Q: What surface does this nanobody cover on its target, an HTH LysR-type domain-containing protein from Pseudomonadota?

Target: MLDNLRGMAVFASVVGHGSFSGSARELGITTSAVSQQIRSLENELGVVLLHRSTRKLSLTEAGESFYESAKMWSARLSKVESKLINCVMS

Starting nanobody: QVQLQESGGGLVQPGGSLRLSCAASGDILSMLITGWYRQAPGHQRELVAVKFNSGSESYTESVKGRFTISRDNARKMVYLQMNSLKPEDTAVYYCNAMILKRVGRSERVYMYWGQGTQVTVSS

Modelled complex:
Amino acid sequence: MLDNLRGMAVFASVVGHGSFSGSARELGITTSAVSQQIRSLENELGVVLLHRSTRKLSLTEAGESFYESAKMWSARLSKVESKLINCVMS
Amino acid sequence: QVQLQESGGGLVQPGGSLRLSCAASGDILSMLITGWYRQAPGHQRELVAVKFNSGSESYTESVKGRFTISRDNARKMVYLQMNSLKPEDTAVYYCNAMILKRVGRSERVYMYWGQGTQVTVSS
Repeated sequence: MLDNLRGMAVFASVVGHGSFSGSARELGITTSAVSQQIRSLENELGVVLLHRSTRKLSLTEAGESFYESAKMWSARLSKVESKLINCVMS
Repeated sequence: QVQLQESGGGLVQPGGSLRLSCAASGDILSMLITGWYRQAPGHQRELVAVKFNSGSESYTESVKGRFTISRDNARKMVYLQMNSLKPEDTAVYYCNAMILKRVGRSERVYMYWGQGTQVTVSS
């Protein structure tokens, strides 16, 4: 199953755009769906990546470092999965 | 610091089984994502199996039903049980993990790889 890779791709898109709405526009989904995908990723990992207490996008220290590590991890994935990760994380 | 060390590789006949182990050592708060990758000569490194901290797991199609990823959080161990091995499974197998660490008063995520262990399936 690749649902957790989808959540990582959504997270990377949000970080790259600096906003939920920018990511939602890029991915062709609602801002609510973007938020739900990231919350699902956080549950899968057992770590909080974004501060939810602000109206603006704000990454936790874990979130910032996870983003950087995920970029390096994508270079080691299979060709298909790497293409998906690289398209979103580039 | 954090190190990943694989073991359990070797030579096995087609249809045989092997269990790979990966010992994680160092200052680890949590293993967020753990996985096994493999690289055969002349091929790119490919994902074999991945397991999230939640217990969710995923496998590449060619190993589904034959390989099982598992982990022991208390011992910081990751395993790959490989059954019904085929010559096509011959590769160097690498353990990989995204690790949550305490750095000062912060929590940060870093990626680590093992050195690899050779698996050879040959008659």

A: It covers a largely helical face, where the target's Met8, Leu45, Phe66 and Trp73 form a hydrophobic patch bordered by Glu44, Glu61 and Arg76. All three CDRs and part of the framework make contact. Numbering is sequential along each chain, without an antibody scheme. Every structure and outcome here is computed, with no measured affinity behind it.

Q: How does S58P, in CDR2, fare?

A: It scores below the starting design. The binder's Ser58 hydrogen-bonds to the backbone of the target's Met1. Proline has no hydrogen-bond donor and only grazes that residue, which may explain the drop.

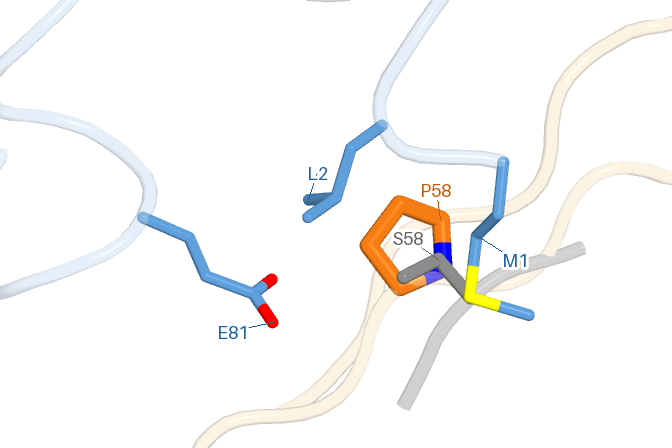
S58P near the target's Met1 and Leu2, with the old side chain gray, the new one orange and target residues blue. Here and below, any dashes link polar atoms that lie close in one sampled model; the text follows the consensus of the predictions, so the two can differ.

Q: What about R108Q, in CDR3?

A: This edit is expected to reduce affinity. Neutral glutamine still lies against the target's Ser65 but gives up arginine's salt bridge to Glu61, the likely cost. The binder's Val109 also loses touch with the target's Ala62.

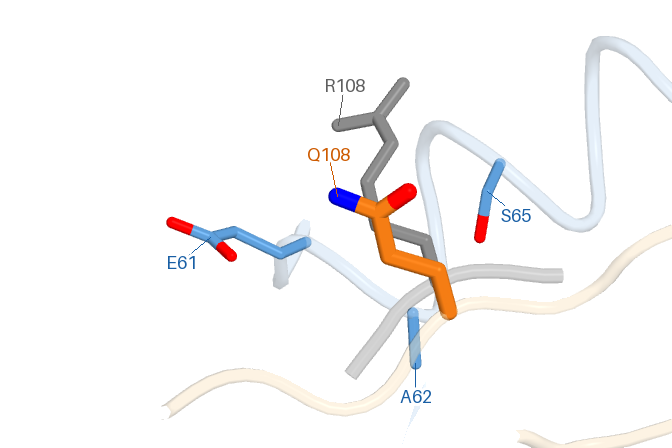
R108Q with the target's Glu61, Ala62 and Ser65.

Q: And N53S/S54L/S56R, all in CDR2?

A: The candidate is predicted to bind far worse. The binder's Ser53 bonds to the target's backbone at Glu44 and Leu45, and its Arg56 gains a salt bridge to the target's Asp3. However, binder positions 54 and 56 lose their hydrogen bonds to Glu44. That loss may outweigh the gains, though no single edit can be blamed.

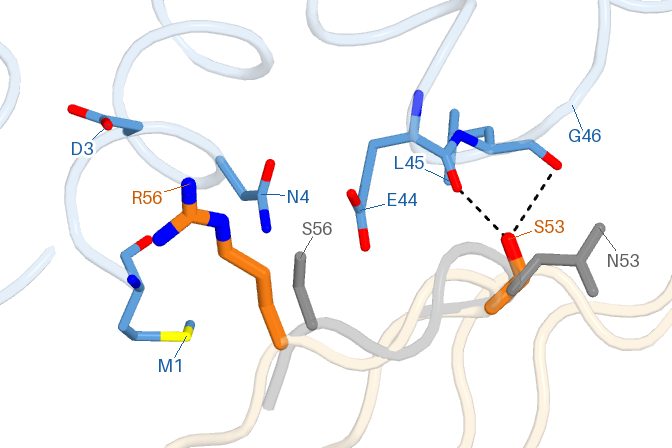
N53S and S56R near the target's Asp3, Asn4, Glu44 and Leu45.

Q: What does S54N do alone?

A: It is expected to hurt. Asparagine keeps the backbone-to-backbone hydrogen bond and packing with the target's Glu44, while serine's additional bond disappears. These contacts do not clearly establish the cause.

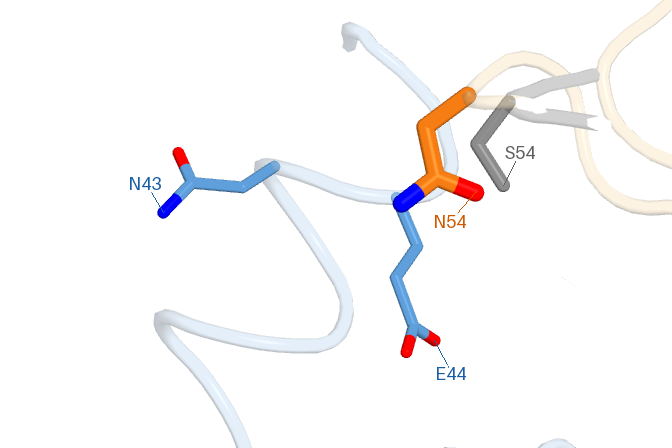
S54N beside the target's Asn43 and Glu44.

Q: How about I33Y/F52Y/S56H, across CDR1 and CDR2?

A: It scores far below the starting design, and no reliable binding pose emerges. Originally, the binder's Ile33 rests on the target's Met8, Leu45 and Phe66, its Phe52 on Asn4, Glu44 and Leu45, and its Ser56 bonds to Glu44. Larger side chains may crowd this area.

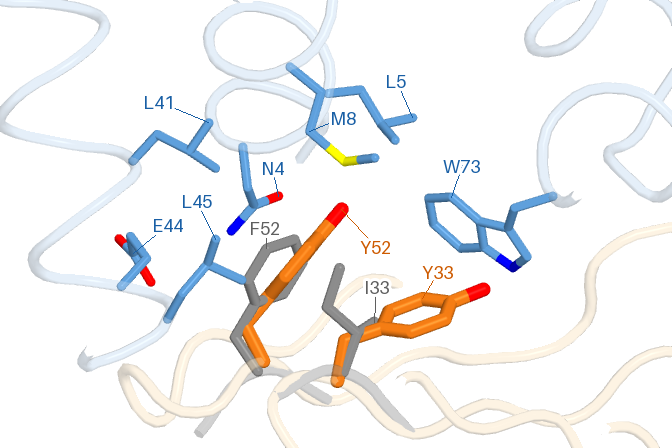
F52Y and I33Y laid onto the earlier pose, near the target's Asn4, Met8 and Leu45.

Q: What happens with S54H?

A: Histidine is predicted to bind better, giving the best design so far. It keeps the backbone bond and packing with the target's Glu44, and the binder's Phe52 now reaches the target's Leu41. Like asparagine, it lacks serine's extra bond, so that bond appears dispensable. The gain may come from how the loop settles.

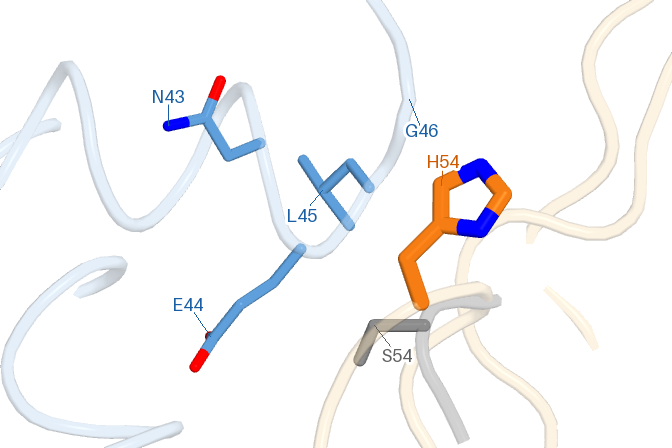
S54H with the target's Asn43, Glu44 and Leu45.

Q: With His54 carried forward, what about L100P/E107N/Y110E in CDR3?

A: This combination is expected to reduce affinity greatly, and its placement is uncertain. Beforehand, the binder's Leu100 touches the target's Val47, its Glu107 shares a backbone bond with Ala62, and its Tyr110 skims Ser69. Proline could distort the loop, but the effects cannot be separated.

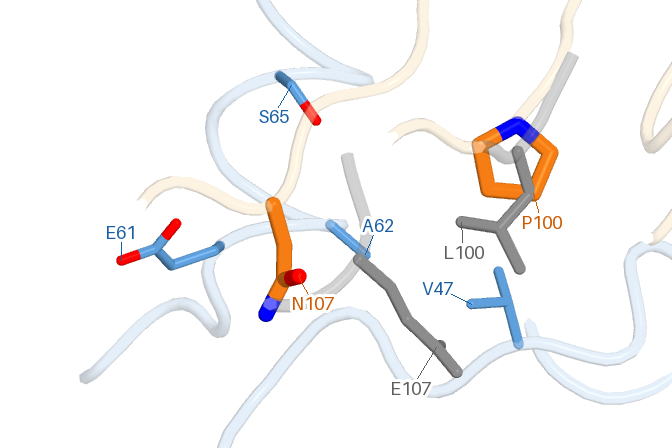
E107N and L100P laid onto the earlier pose, near the target's Val47, Glu61 and Ala62.

Q: And E107F?

A: It scores below the best design so far. The backbone bond to the target's Ala62 survives, and the ring finds no partner, perhaps leaving a hydrophobic group exposed. Elsewhere, the binder's Leu47 loses contact with the target's Glu81.

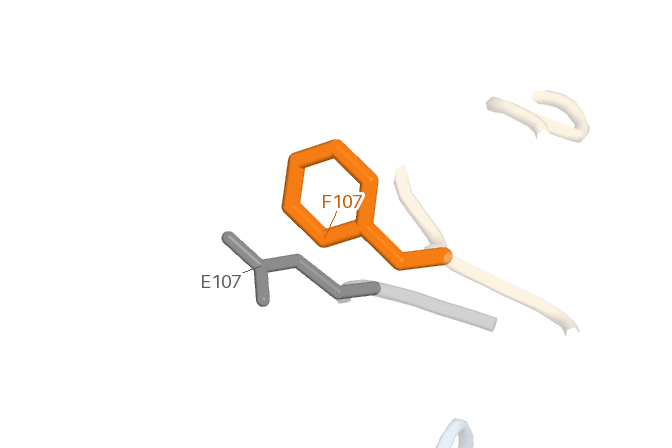
E107F, with no target residue close enough to be drawn.

Q: What comes of L32D/M98L/V109T, in CDR1 and CDR3?

A: The candidate is predicted to bind much worse, with no dependable pose. The binder's Leu32 normally covers the target's Leu45 and Val47, while its Met98 and Val109 meet the helix around Phe66. Adding charge and polarity to such hydrophobic contacts is a plausible, unproven cause.

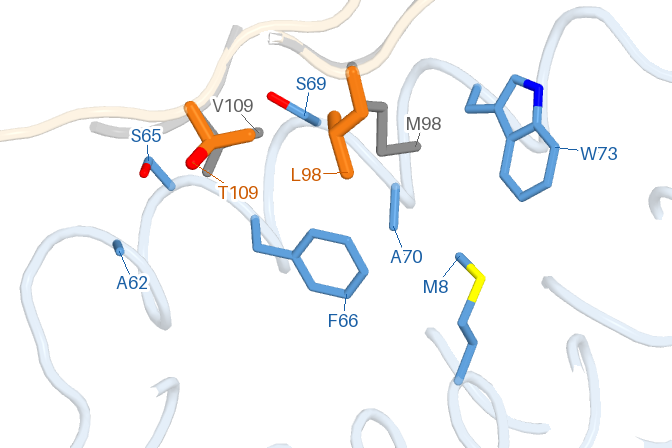
M98L and V109T laid onto the earlier pose, near the target's Ser65, Phe66 and Trp73.

Q: How does N96W, at the base of CDR3, do?

A: It is expected to enhance affinity and becomes the best design so far. Asparagine's hydrogen bond to the target's Trp73 gives way to packing between two tryptophans. The binder's Tyr37 leaves Trp73, but its Leu47 gains contact with that ring and the target's Leu2, and its Val50 backbone bonds to the target's Asn4. Better burial of Trp73 may account for the gain.

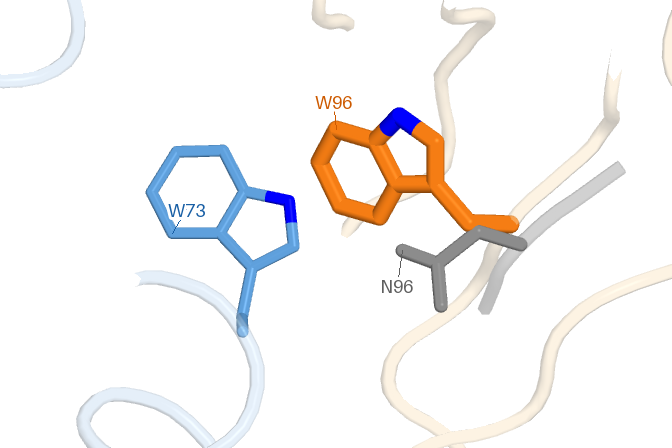
N96W beside the target's Trp73.

Q: Keeping His54 and Trp96, what about L32Y/F52M/R108K?

A: Together they are expected to hurt badly, and the complex cannot be modelled with confidence. They alter the binder's contacts with the target's Leu45 and Val47, remove the ring lying between Asn4 and Glu44, and shorten the salt-bridge partner of Glu61. Which matters most is unresolved.

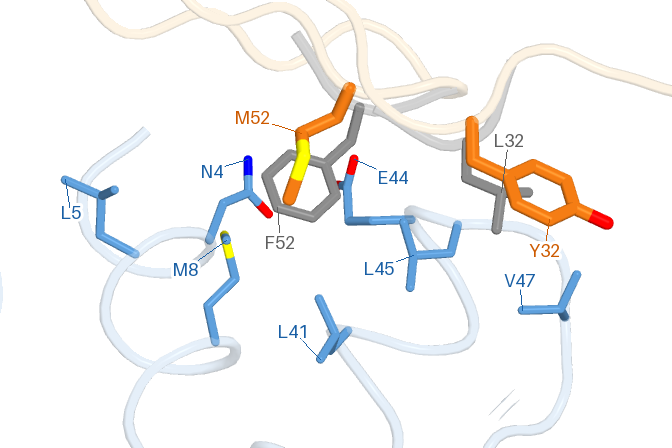
F52M and L32Y near the target's Asn4, Glu44, Leu45 and Val47.

Q: And N53R/M98F/M111P, in CDR2 and CDR3?

A: This candidate scores above the best design so far and replaces it. The binder's Arg53 retains the bond to the target's Leu45 backbone and adds packing there. Its Phe98 keeps methionine's contacts with the target's Phe66, Ser69, Ala70 and Trp73 and also reaches Met8. Its Pro111 sits on the target's Ser69 and Met72, where methionine touched Trp73. Fuller packing may help, but the credit belongs to the set.

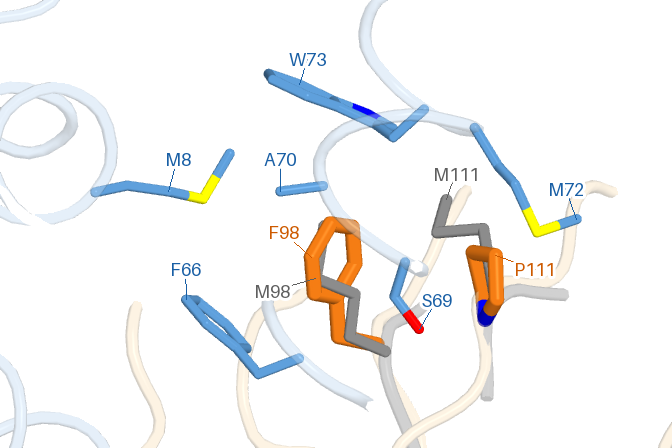
M98F and M111P with the target's Met8, Phe66, Ser69, Met72 and Trp73.

Q: With those three retained, what does F52Y do?

A: It scores about level, so phenylalanine stays. Tyrosine adds a hydrogen bond to the backbone of the target's Asn4 and loses contact with Leu5, possibly an even trade.

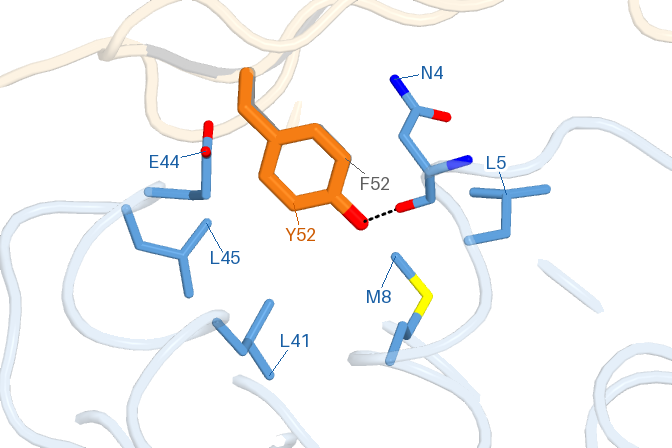
F52Y with the target's Asn4, Leu5, Leu41 and Leu45.

Q: What about F98W?

A: Tryptophan is predicted to bind worse. It touches the same target residues as phenylalanine, while the binder's Leu32 loses the target's Val47 and its Ser58 shifts its bond from the target's Asp3 to Asn4. The larger ring may nudge the binder out of position.

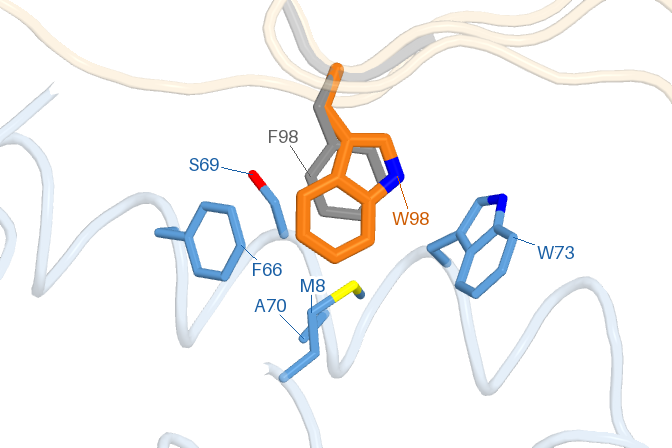
F98W among the target's Met8, Phe66, Ala70 and Trp73.

Q: And P111A?

A: Predicted affinity is essentially unchanged, and proline is kept. Alanine only brushes the target's Ser69 and Trp73, while the binder's Ser106 gains a bond to the target's Glu61. Proline's packing therefore seems inessential.

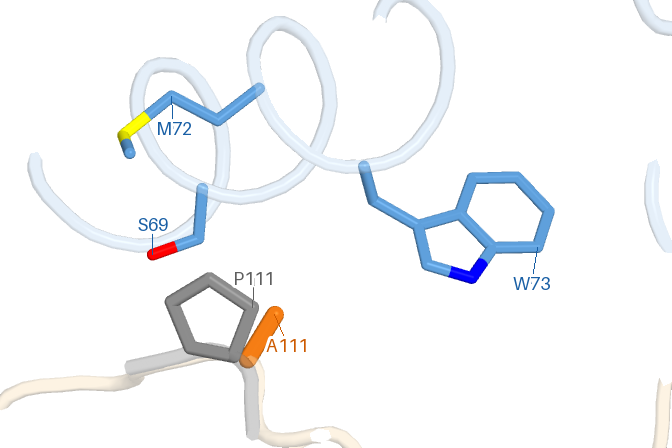
P111A near the target's Ser69, Met72 and Trp73.

Q: How does L32F/S58N/P111L fare?

A: It is expected to reduce affinity sharply. The binder's Phe32 meets the target's Leu45 instead of Val47, and its Leu111 adds contact with Trp73. Its Asn58 loses serine's bond to the target's Asp3 backbone and hardly reaches Leu2. The binder's Leu47 and Val50 also lose contacts there, suggesting a looser hold on the target's N-terminus.

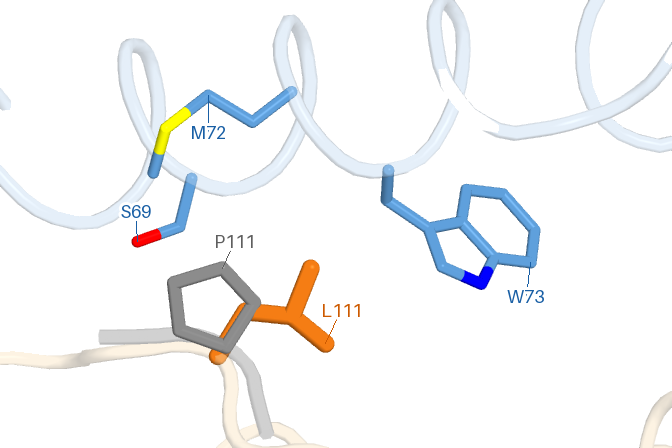
P111L with the target's Ser69, Met72 and Trp73.

Q: Which design is best overall?

A: The one carrying N53R/S54H/N96W/M98F/M111P, which scores far above the start and has a confidently predicted interface.

Its sequence: QVQLQESGGGLVQPGGSLRLSCAASGDILSMLITGWYRQAPGHQRELVAVKFRHGSESYTESVKGRFTISRDNARKMVYLQMNSLKPEDTAVYYCWAFILKRVGRSERVYPYWGQGTQVTVSS

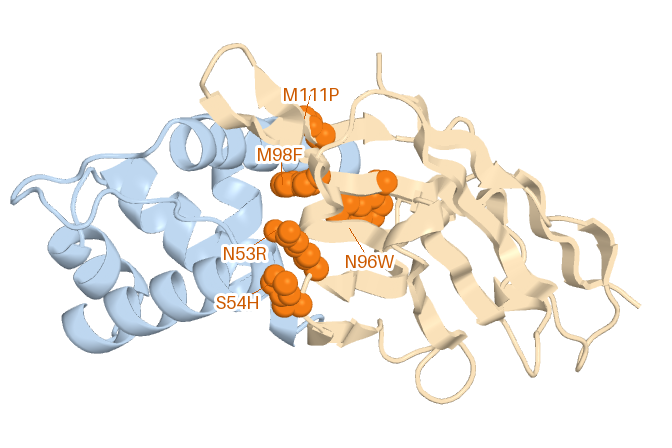
The final complex, with the target pale blue, the binder pale orange and side chains that differ from the start as orange spheres.

Q: What does this target want from a binder?

A: The predictions favor aromatic cover for its hydrophobic patch: the binder's Trp96 on the target's Trp73, Phe98 between Met8 and Phe66, and phenylalanine or tyrosine at binder position 52 over Leu45. The binder's Leu32, Ile33 and Val109 complete that packing, though none is tested alone.

At the rim, they favor the binder's His54 and Arg53 along the target's Glu44–Leu45 backbone, a small Ser58 at its N-terminus, and a positive Arg108 facing its Glu61. Binder position 111 accepts proline or alanine.

On the binder, they argue against proline at 58, asparagine at 54, tryptophan at 98, phenylalanine at 107 and losing the charge at 108. Changing several established contacts together is usually predicted to be costly.